# Mutating an antibody Fv against a glutaredoxin family protein

The target is a glutaredoxin family protein from Jeotgalibaca porci.

Target sequence: MTPIIYSKNNCGPCNMLKLALREEGIAYEERNISTSEAFLNELMELGYQSVPIVLVDGKVVANGFEPWKVKEAMQHG

Starting Fv, with heavy (HC) and light (LC) chains each numbered sequentially: VH: QVQLQQSGAELMKPGASVKISCKATGYTFTDDDMEWVKQRPGHGLEWIGEINPELGVPHYNEKFKGKATFTADKSSNTAYMQLSSLTSEDSAVYYCARSVSSDLIIIDYWGQGTSVTVSS VL: DIKMTQSPSSMYASLGERVTITCKASQDIYGFLNWFQQKPGKSPKTLIYRASYLEDGVPSRFSGSGSGQDYSLTISSLEYEDMGIYYCLQVFETPFTFGSGTKLEIK

This is the structural model for those sequences.
């Protein structure tokens, strides 16, 4: 299972989350809402207006800089 | 060469509205965000907010919600800030500035500034 | 909001002197800090990004350092053209917030 990170331009917490996951060897898919209307609409349909937001298996597991929650979800589901 | 050309100085009456333009040349307008900054003598610099020109989605400093409104026109490569219900507190120099879309988050080019003076 | 405490508010220094200006953030900003110089009547000019990287065209006498909450800008040998006001700006989290500025004058 590959985490999906919703991010945007000029987002320090997004950048730190991506760094933390890369340092743990966790591959992820990034969906940048700054330049994709489709990704922005996906985030809004999930009920969020701020980033980062992380999905694992279609479920929101982290809101903000919470890499430990992503790691927990990758271990169990 | 990146350039941000702002509209000229404005002398305004209290209660009026003003719209400041910022025309971008020398880069792809929709690739980067546009920042807006207020400078009053003795009050330093304040970040008003930013807009992503691709989708036209603004983000405001809470302090300026209801005061400032951002728009962007992709066809003319121009960002706009409107200030409403002007008071003497709005007398300032206003800058647009480009922030480079990167992990580094760099504000690298600034407009020349637009002076707004609100008469009493 | 992240508060940036900049010091000193003003200073006098001699040509050739080493000058250090500091900014302290109210929380960790992970090096997401820009430094600007503003000369009288001019718009700000970016000197340093990501706390320590020198912007193109900026003289090598300028350097930035720091981590966590504590950051500094150093001019190794002051030149006459370095007079002006210096600002830090945290860009970690919105609202982005500036330090109050440091006015640098040459005696």
């Amino acid at each position: 299972m590959t985490p999906i990170i919703y991010s945007k331009n000029n987002c320090g917490p997004c950048n730190m989350l991506k760094l933390a996951l890369r340092e743990e060897g966790i591959a992820y898919e990034e969906r940048n809402i700054s330049t994709s209307e489709a990704f922005l609409n996906e985030l809004m349909e999930l009920g969020y207006q701020s980033v980062p937001i992380v999905l694992v298996d279609g479920k929101v597991v982290a809101n903000g800089f919470e890499p430990w929650k992503v790691k927990e979800a990758m271990q169990h589901g | 060469q990146v350039q941000l050309q702002q509209s000229g100085a404005e002398l305004m009456k209290p209660g009026a509205s003003v719209k400041i333009s910022c025309k971008a040349t020398g880069y792809t307008f929709t690739d980067d965000d546009m920042e807006w900054v207020k400078q009053r003598p003795g009050h330093g610099l304040e970040w008003i907010g930013e807009i992503n020109p691709e989708l036209g989605v603004p983000h405001y400093n809470e302090k300026f919600k209801g005061k400032a409104t951002f728009t962007a026109d992709k066809s003319s490569n121009t960002a706009y800030m409107q200030l409403s219900s002007l008071t003497s507190e709005d007398s300032a120099v206003y800058y647009c500035a480009r922030s480079v879309s990167s992990d580094l988050i760099i504000i690298d080019y600034w407009g020349q500034g637009t002076s707004v003076t609100v008469s009493s | 909001d992240i508060k940036m405490t900049q010091s000193p508010s003003s200073m006098y220094a001699s040509l050739g002197e080493r000058v250090t200006i500091t900014c302290k953030a109210s929380q960790d900003i992970y090096g997401f800090l820009n430094w600007f110089q503003q000369k009288p009547g001019k718009s700000p000019k970016t000197l340093i990004y990501r706390a320590s990287y020198l912007e193109d065209g900026v003289p090598s006498r300028f350097s930035g350092s720091g981590s966590g909450q504590d950051y500094s800008l150093t001019i190794s040998s002051l030149e006459y053209e370095d007079m002006g006001i210096y600002y830090c700006l945290q860009v970690f989290e919105t609202p982005f917030t500036f330090g109050s500025g440091t006015k640098l004058e040459i005696k």

All structures and binding outcomes here are computed predictions, not measurements.

## The heavy-chain loops and their light-chain neighbours

With HC p.Glu54Ile, the predicted interface is likely better than that of the starting design, our initial reference. This CDR-H2 position packs against target Thr35 both before and after, so the contacts alone don't explain the gain. Plausibly, a hydrophobic side chain sits more comfortably beside threonine's methyl group than a carboxylate does. The mutant becomes the reference.

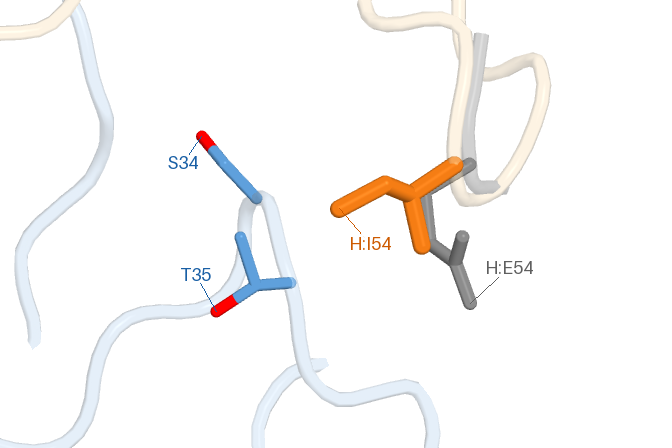
HC p.Glu54Ile beside target Ser34 and Thr35, with the old side chain in gray, the new one in orange and target residues in blue. These views use one predicted model apiece and draw its polar contacts as dashes; the description keeps to bonds found in a majority of the models.

The mutant combining HC p.Ile54Asp and LC p.Phe92Leu looks, in the model, like a far worse binder than the reference. In CDR-L3, Phe92 lies against target Gly12 and Pro13 and forms a backbone-to-backbone hydrogen bond with Gly12. The mutant yields no reliable docking arrangement. Losing that ring or restoring an acid near target Thr35 could be responsible, and the pair is dropped.

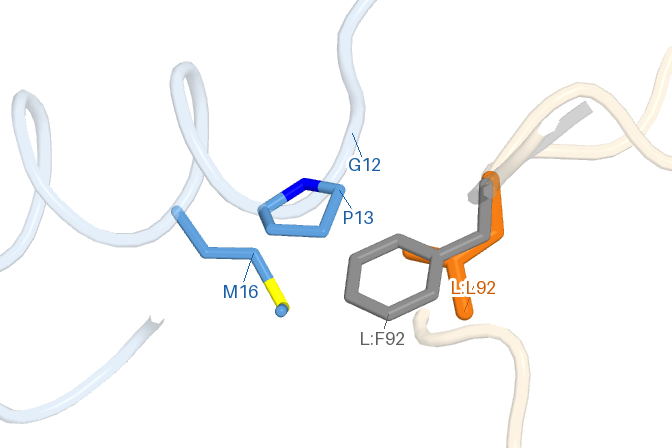
LC p.Phe92Leu with target Gly12, Pro13 and Met16.

In this model, HC p.Ser99Arg with HC p.Ile105Tyr appears to leave the Fv much worse at binding. In the reference's CDR-H3, Ser99 hydrogen-bonds to target Asn10, while Ile105 rests on target Asn10 and Cys11. Both replacements are bulkier and may crowd this spot, but the mutant cannot be placed with confidence, so the cause stays uncertain.

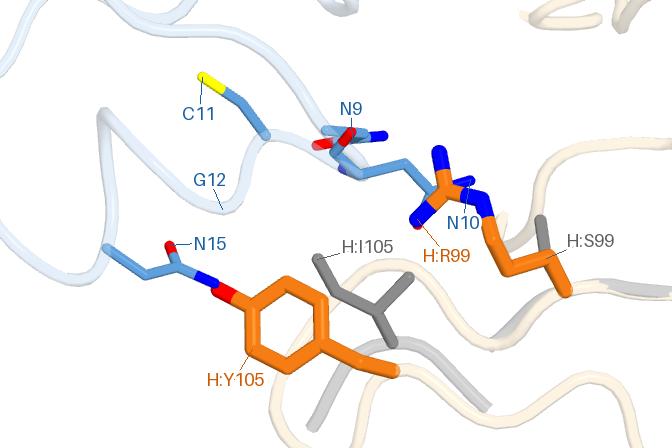
HC p.Ser99Arg and HC p.Ile105Tyr laid onto the reference pose, around target Asn9, Asn10, Cys11, Gly12 and Asn15.

In our computational screen, LC p.Phe32Tyr is predicted to strengthen binding. In CDR-L1, Phe32 contacts target Gly12, Asn15 and Met16. Tyrosine keeps the packing on Gly12 and Met16 and makes a hydrogen bond to Asn15, while LC Phe92 also reaches Met16. The added hydroxyl seems to satisfy a polar neighbour without sacrificing the ring, and we carry it forward.

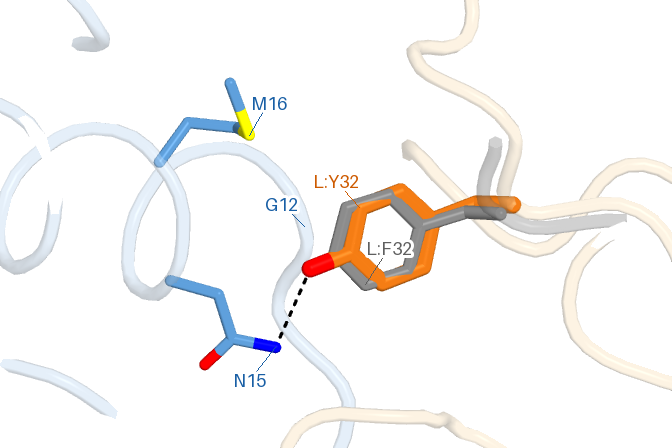
LC p.Phe32Tyr with target Gly12, Asn15 and Met16.

Pairing HC p.Glu50Asp with LC p.Phe96Leu gives a predicted interface likely worse than the reference's. Glu50, in CDR-H2, makes a salt bridge to target Lys8 and a hydrogen bond to target Asn10, which Phe96 in CDR-L3 only grazes. Neither replacement holds a steady contact. Aspartate keeps the charge but is one carbon shorter, so it probably falls short of its partners, although the leucine may contribute too.

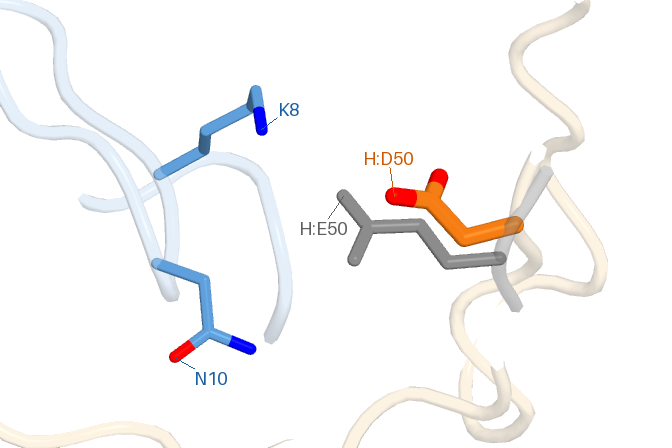
HC p.Glu50Asp with target Lys8 and Asn10.

The HC p.Ile54Glu mutant, which restores the original residue, looks computationally like a worse binder than the reference. Packing on target Thr35 fades to a light touch, and LC Phe92 loses target Met16. The preference for isoleucine thus holds with LC Tyr32 in place, and Ile54 stays.

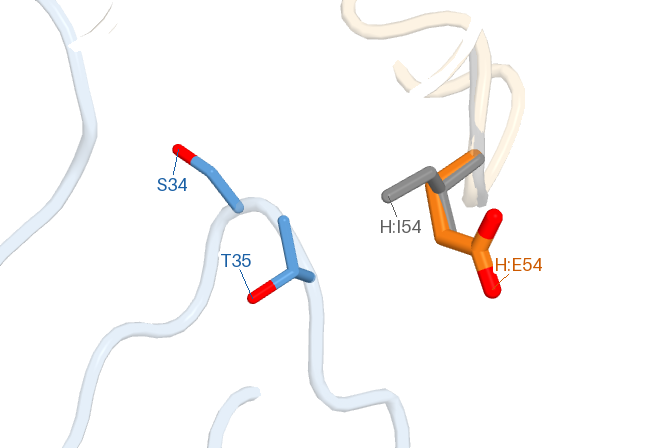
HC p.Ile54Glu with target Ser34 and Thr35.

In the model, HC p.Ile105Tyr together with LC p.Glu93Ala appears to make binding much weaker. Tyr105 keeps target Asn10 but loses Cys11. In CDR-L3, Ala93 settles against target Pro13, which the glutamate only brushed. Elsewhere, HC Ile54 loses target Thr35 and LC Tyr32 loses target Met16, hinting that the fit has shifted. Tyr105 is a suspect because it features in both this mutant and the Arg99 one, but neither tests it alone.

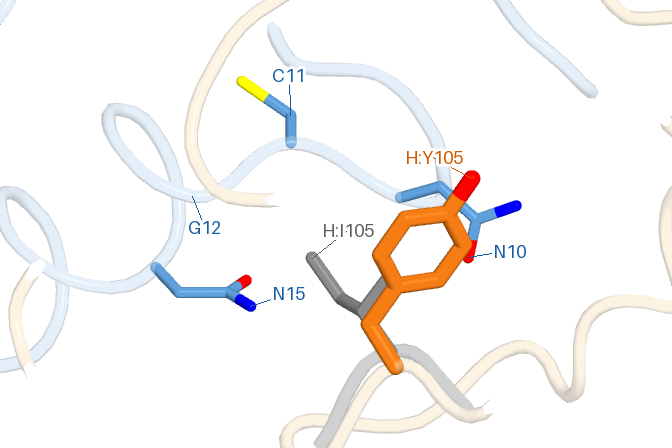
HC p.Ile105Tyr with target Asn10, Cys11, Gly12 and Asn15.

## CDR-L3 and the residues around target Lys8 to Pro13

Our screen predicts that LC p.Phe92Arg greatly weakens binding. The reference phenylalanine covers target Gly12, Pro13 and Met16 and makes the backbone hydrogen bond to Gly12. With arginine, the model finds no convincing complex. A flexible, charged side chain is presumably a poor substitute for a flat ring on this largely nonpolar patch.

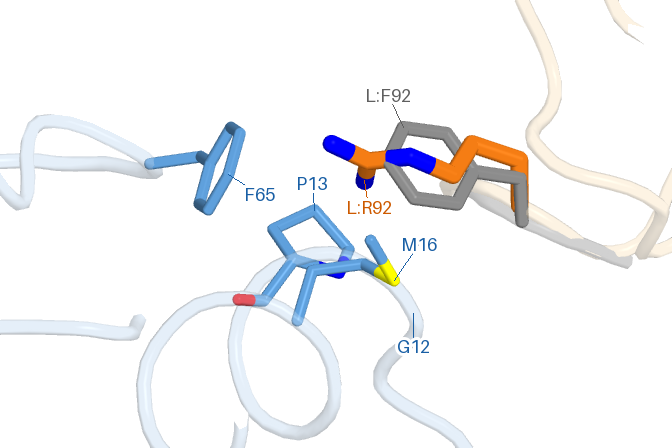
LC p.Phe92Arg laid onto the reference pose, with target Gly12, Pro13, Met16 and Phe65.

For LC p.Phe96Asn, the modelled interface is likely about as good as the reference's. A faint contact with target Asn10 disappears, and HC His59 picks up packing on target Lys8. Phe96 seems to contribute little, which points toward Asp50 as the problem in the earlier Asp50 and Leu96 pair. The reference is unchanged.

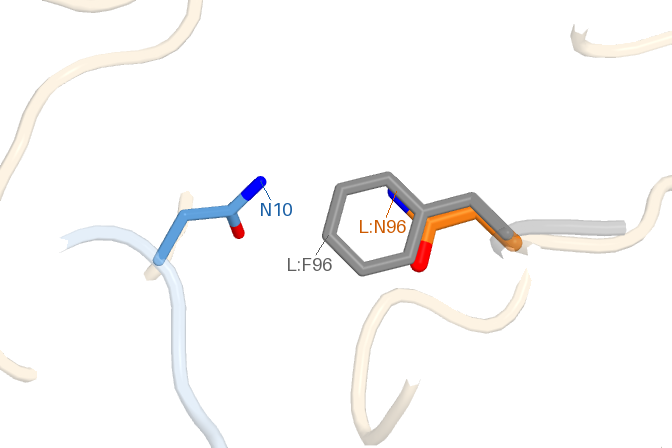
LC p.Phe96Asn with target Asn10.

The mutant carrying HC p.His59Tyr and LC p.Phe92Tyr is modelled as a better binder than the reference. In CDR-H2, Tyr59 packs against target Lys8, where histidine had no steady contact, and an aromatic ring is a natural partner for lysine's long hydrocarbon stem. Tyr92 retains the backbone bond to target Gly12 and the packing on Gly12 and Pro13, though not on Met16. We can't divide the credit, and both enter the reference.

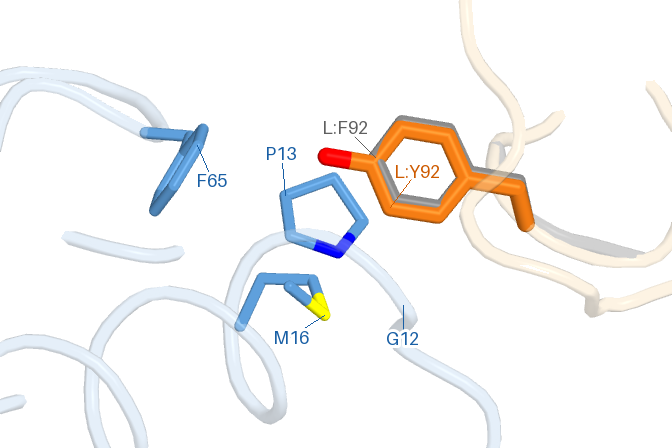
LC p.Phe92Tyr with target Gly12, Pro13, Met16 and Phe65.

In this model, HC p.Asp33Glu plus HC p.Leu104Thr appears to leave the Fv better at binding. In CDR-H1, Asp33 hydrogen-bonds to target Asn10, whereas the longer Glu33 bonds to and packs against target Asn9. HC Asn52 also gains a hydrogen bond to the backbone of target Ser34. Position 104, in CDR-H3, has no steady target contact with either residue. The contacts suggest Glu33 as the source, but an indirect effect of Thr104 remains possible. Both are kept.

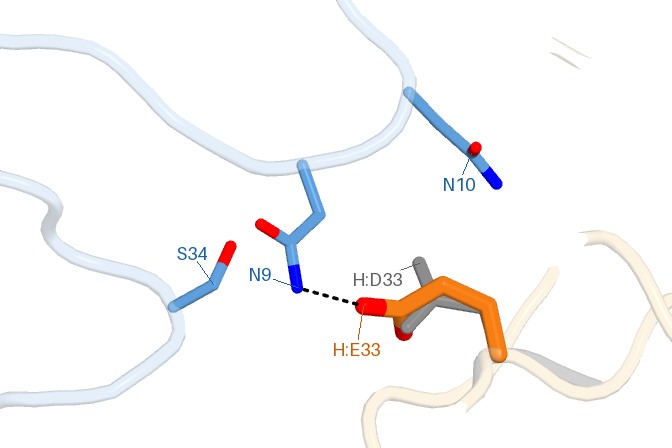
HC p.Asp33Glu with target Asn9, Asn10 and Ser34.

HC p.Glu50Ile is predicted to weaken binding sharply. Isoleucine can form neither the salt bridge to target Lys8 nor the hydrogen bond to target Asn10, which it only just reaches. The surrounding network changes too: HC Glu35 loses its bond to Asn10, and HC Glu33 switches from target Asn9 to Asn10. New packing between LC Glu93 and target Pro13 doesn't compensate. Taken with the aspartate mutant, this suggests position 50 needs both charge and reach.

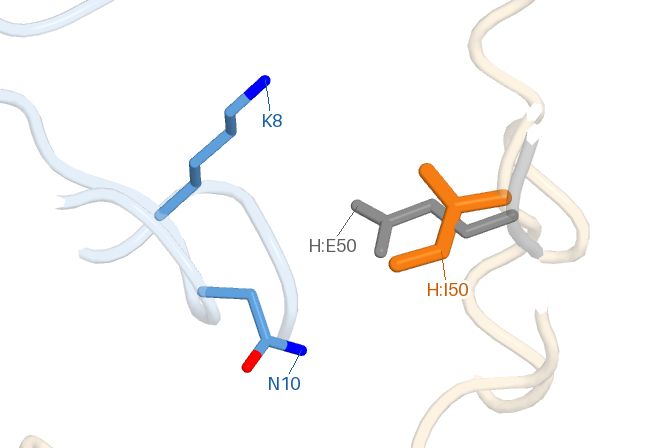
HC p.Glu50Ile with target Lys8 and Asn10.

With LC p.Tyr92Arg, the predicted interface is likely far worse than the reference's. Arginine touches target Pro13 and Met16 but gives up both the packing and the backbone bond at Gly12. Nearby in CDR-L1, LC Tyr30 loses target Phe65 and LC Tyr32 loses its hydrogen bond to target Asn15. The ring at 92 may help hold these neighbours against the target.

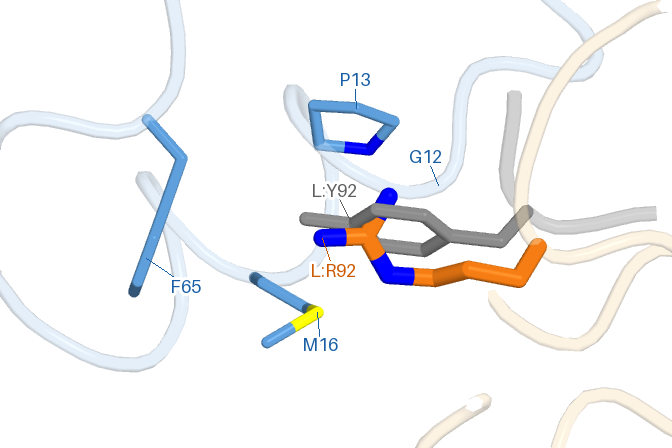
LC p.Tyr92Arg with target Gly12, Pro13, Met16 and Phe65.

The LC p.Tyr92Lys mutant looks like a much worse binder than the reference in the model. The backbone bond to target Gly12 survives, but packing on Gly12 and Pro13 vanishes, and LC Tyr30 and Tyr32 lose the same contacts as with arginine. Backbone pairing alone is apparently not enough, so Tyr92 stays.

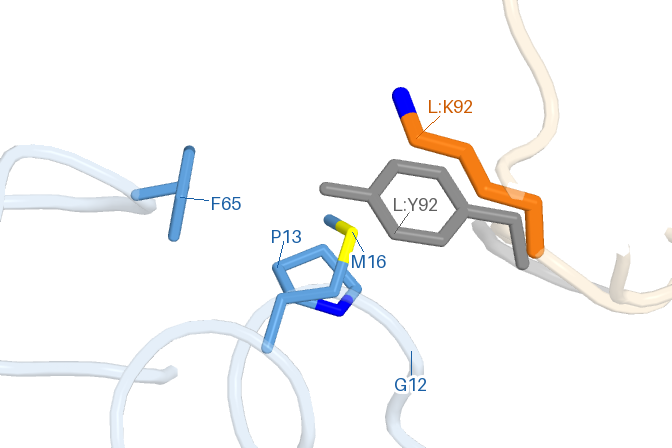
LC p.Tyr92Lys with target Gly12, Pro13, Met16 and Phe65.

## The edge of CDR-H2

In this model, HC p.Val57Ile appears to leave the Fv no better or worse at binding. Valine skims target Leu40, and isoleucine skims both Leu40 and target Ile33. The extra carbon probably buries too little surface to matter, and the mutation is not kept.

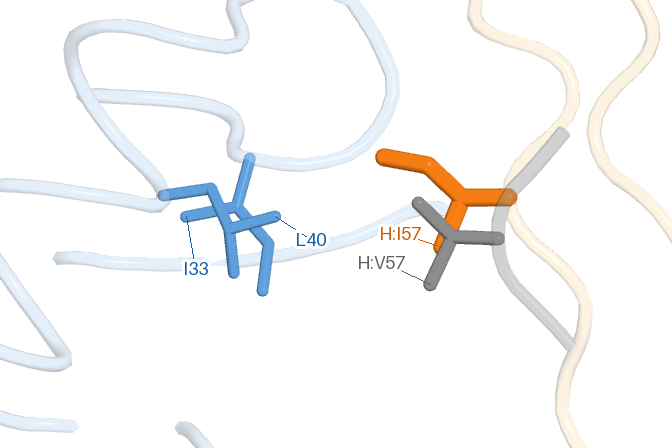
HC p.Val57Ile with target Ile33 and Leu40.

## The whole interface

The best design carries HC p.Asp33Glu, p.Glu54Ile, p.His59Tyr and p.Leu104Thr, along with LC p.Phe32Tyr and p.Phe92Tyr. It is predicted to bind far better than the starting Fv, with a confidently modelled interface.

Its sequence: VH: QVQLQQSGAELMKPGASVKISCKATGYTFTDDEMEWVKQRPGHGLEWIGEINPILGVPYYNEKFKGKATFTADKSSNTAYMQLSSLTSEDSAVYYCARSVSSDTIIIDYWGQGTSVTVSS VL: DIKMTQSPSSMYASLGERVTITCKASQDIYGYLNWFQQKPGKSPKTLIYRASYLEDGVPSRFSGSGSGQDYSLTISSLEYEDMGIYYCLQVYETPFTFGSGTKLEIK

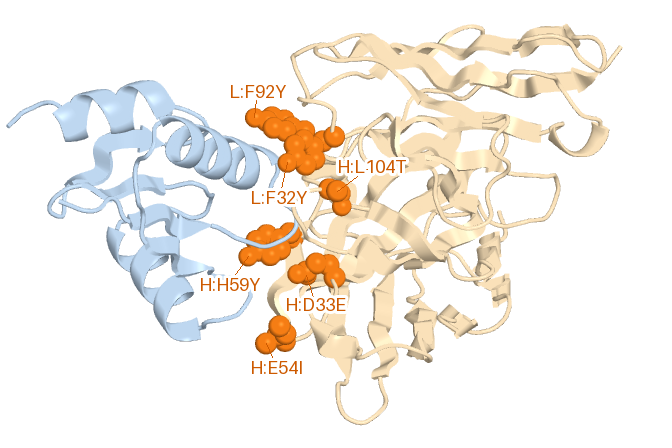
The whole final complex, with the target in pale blue, the binder in pale orange and side chains that differ from the start as orange spheres.

The predictions favor a polar network around the target's Lys8, Asn9 and Asn10 loop. HC Glu50 engages Lys8 and Asn10, HC Glu35, Ser99 and Ser101 add hydrogen bonds to Asn10, and HC Ile105 packs on Asn10 and Cys11. HC Glu33 on Asn9 and HC Tyr59 on Lys8 fit well, though each arrived with a second mutation.

Around target Gly12, Pro13, Asn15 and Met16, the predictions favor aromatic rings: phenylalanine or tyrosine at LC 92, and tyrosine at LC 32, where it can also bond to Asn15. They prefer isoleucine to glutamate at HC 54, although its contact with target Thr35 is not a steady one in the final model. The swaps tried at LC 96 and HC 57 alone make little difference.

The models argue most clearly against a long, positive side chain at LC 92 and against losing the carboxylate at HC 50. Shortening HC 50 or adding bulk at HC 99 and 105 also looks unfavorable, though that evidence comes only from double mutants.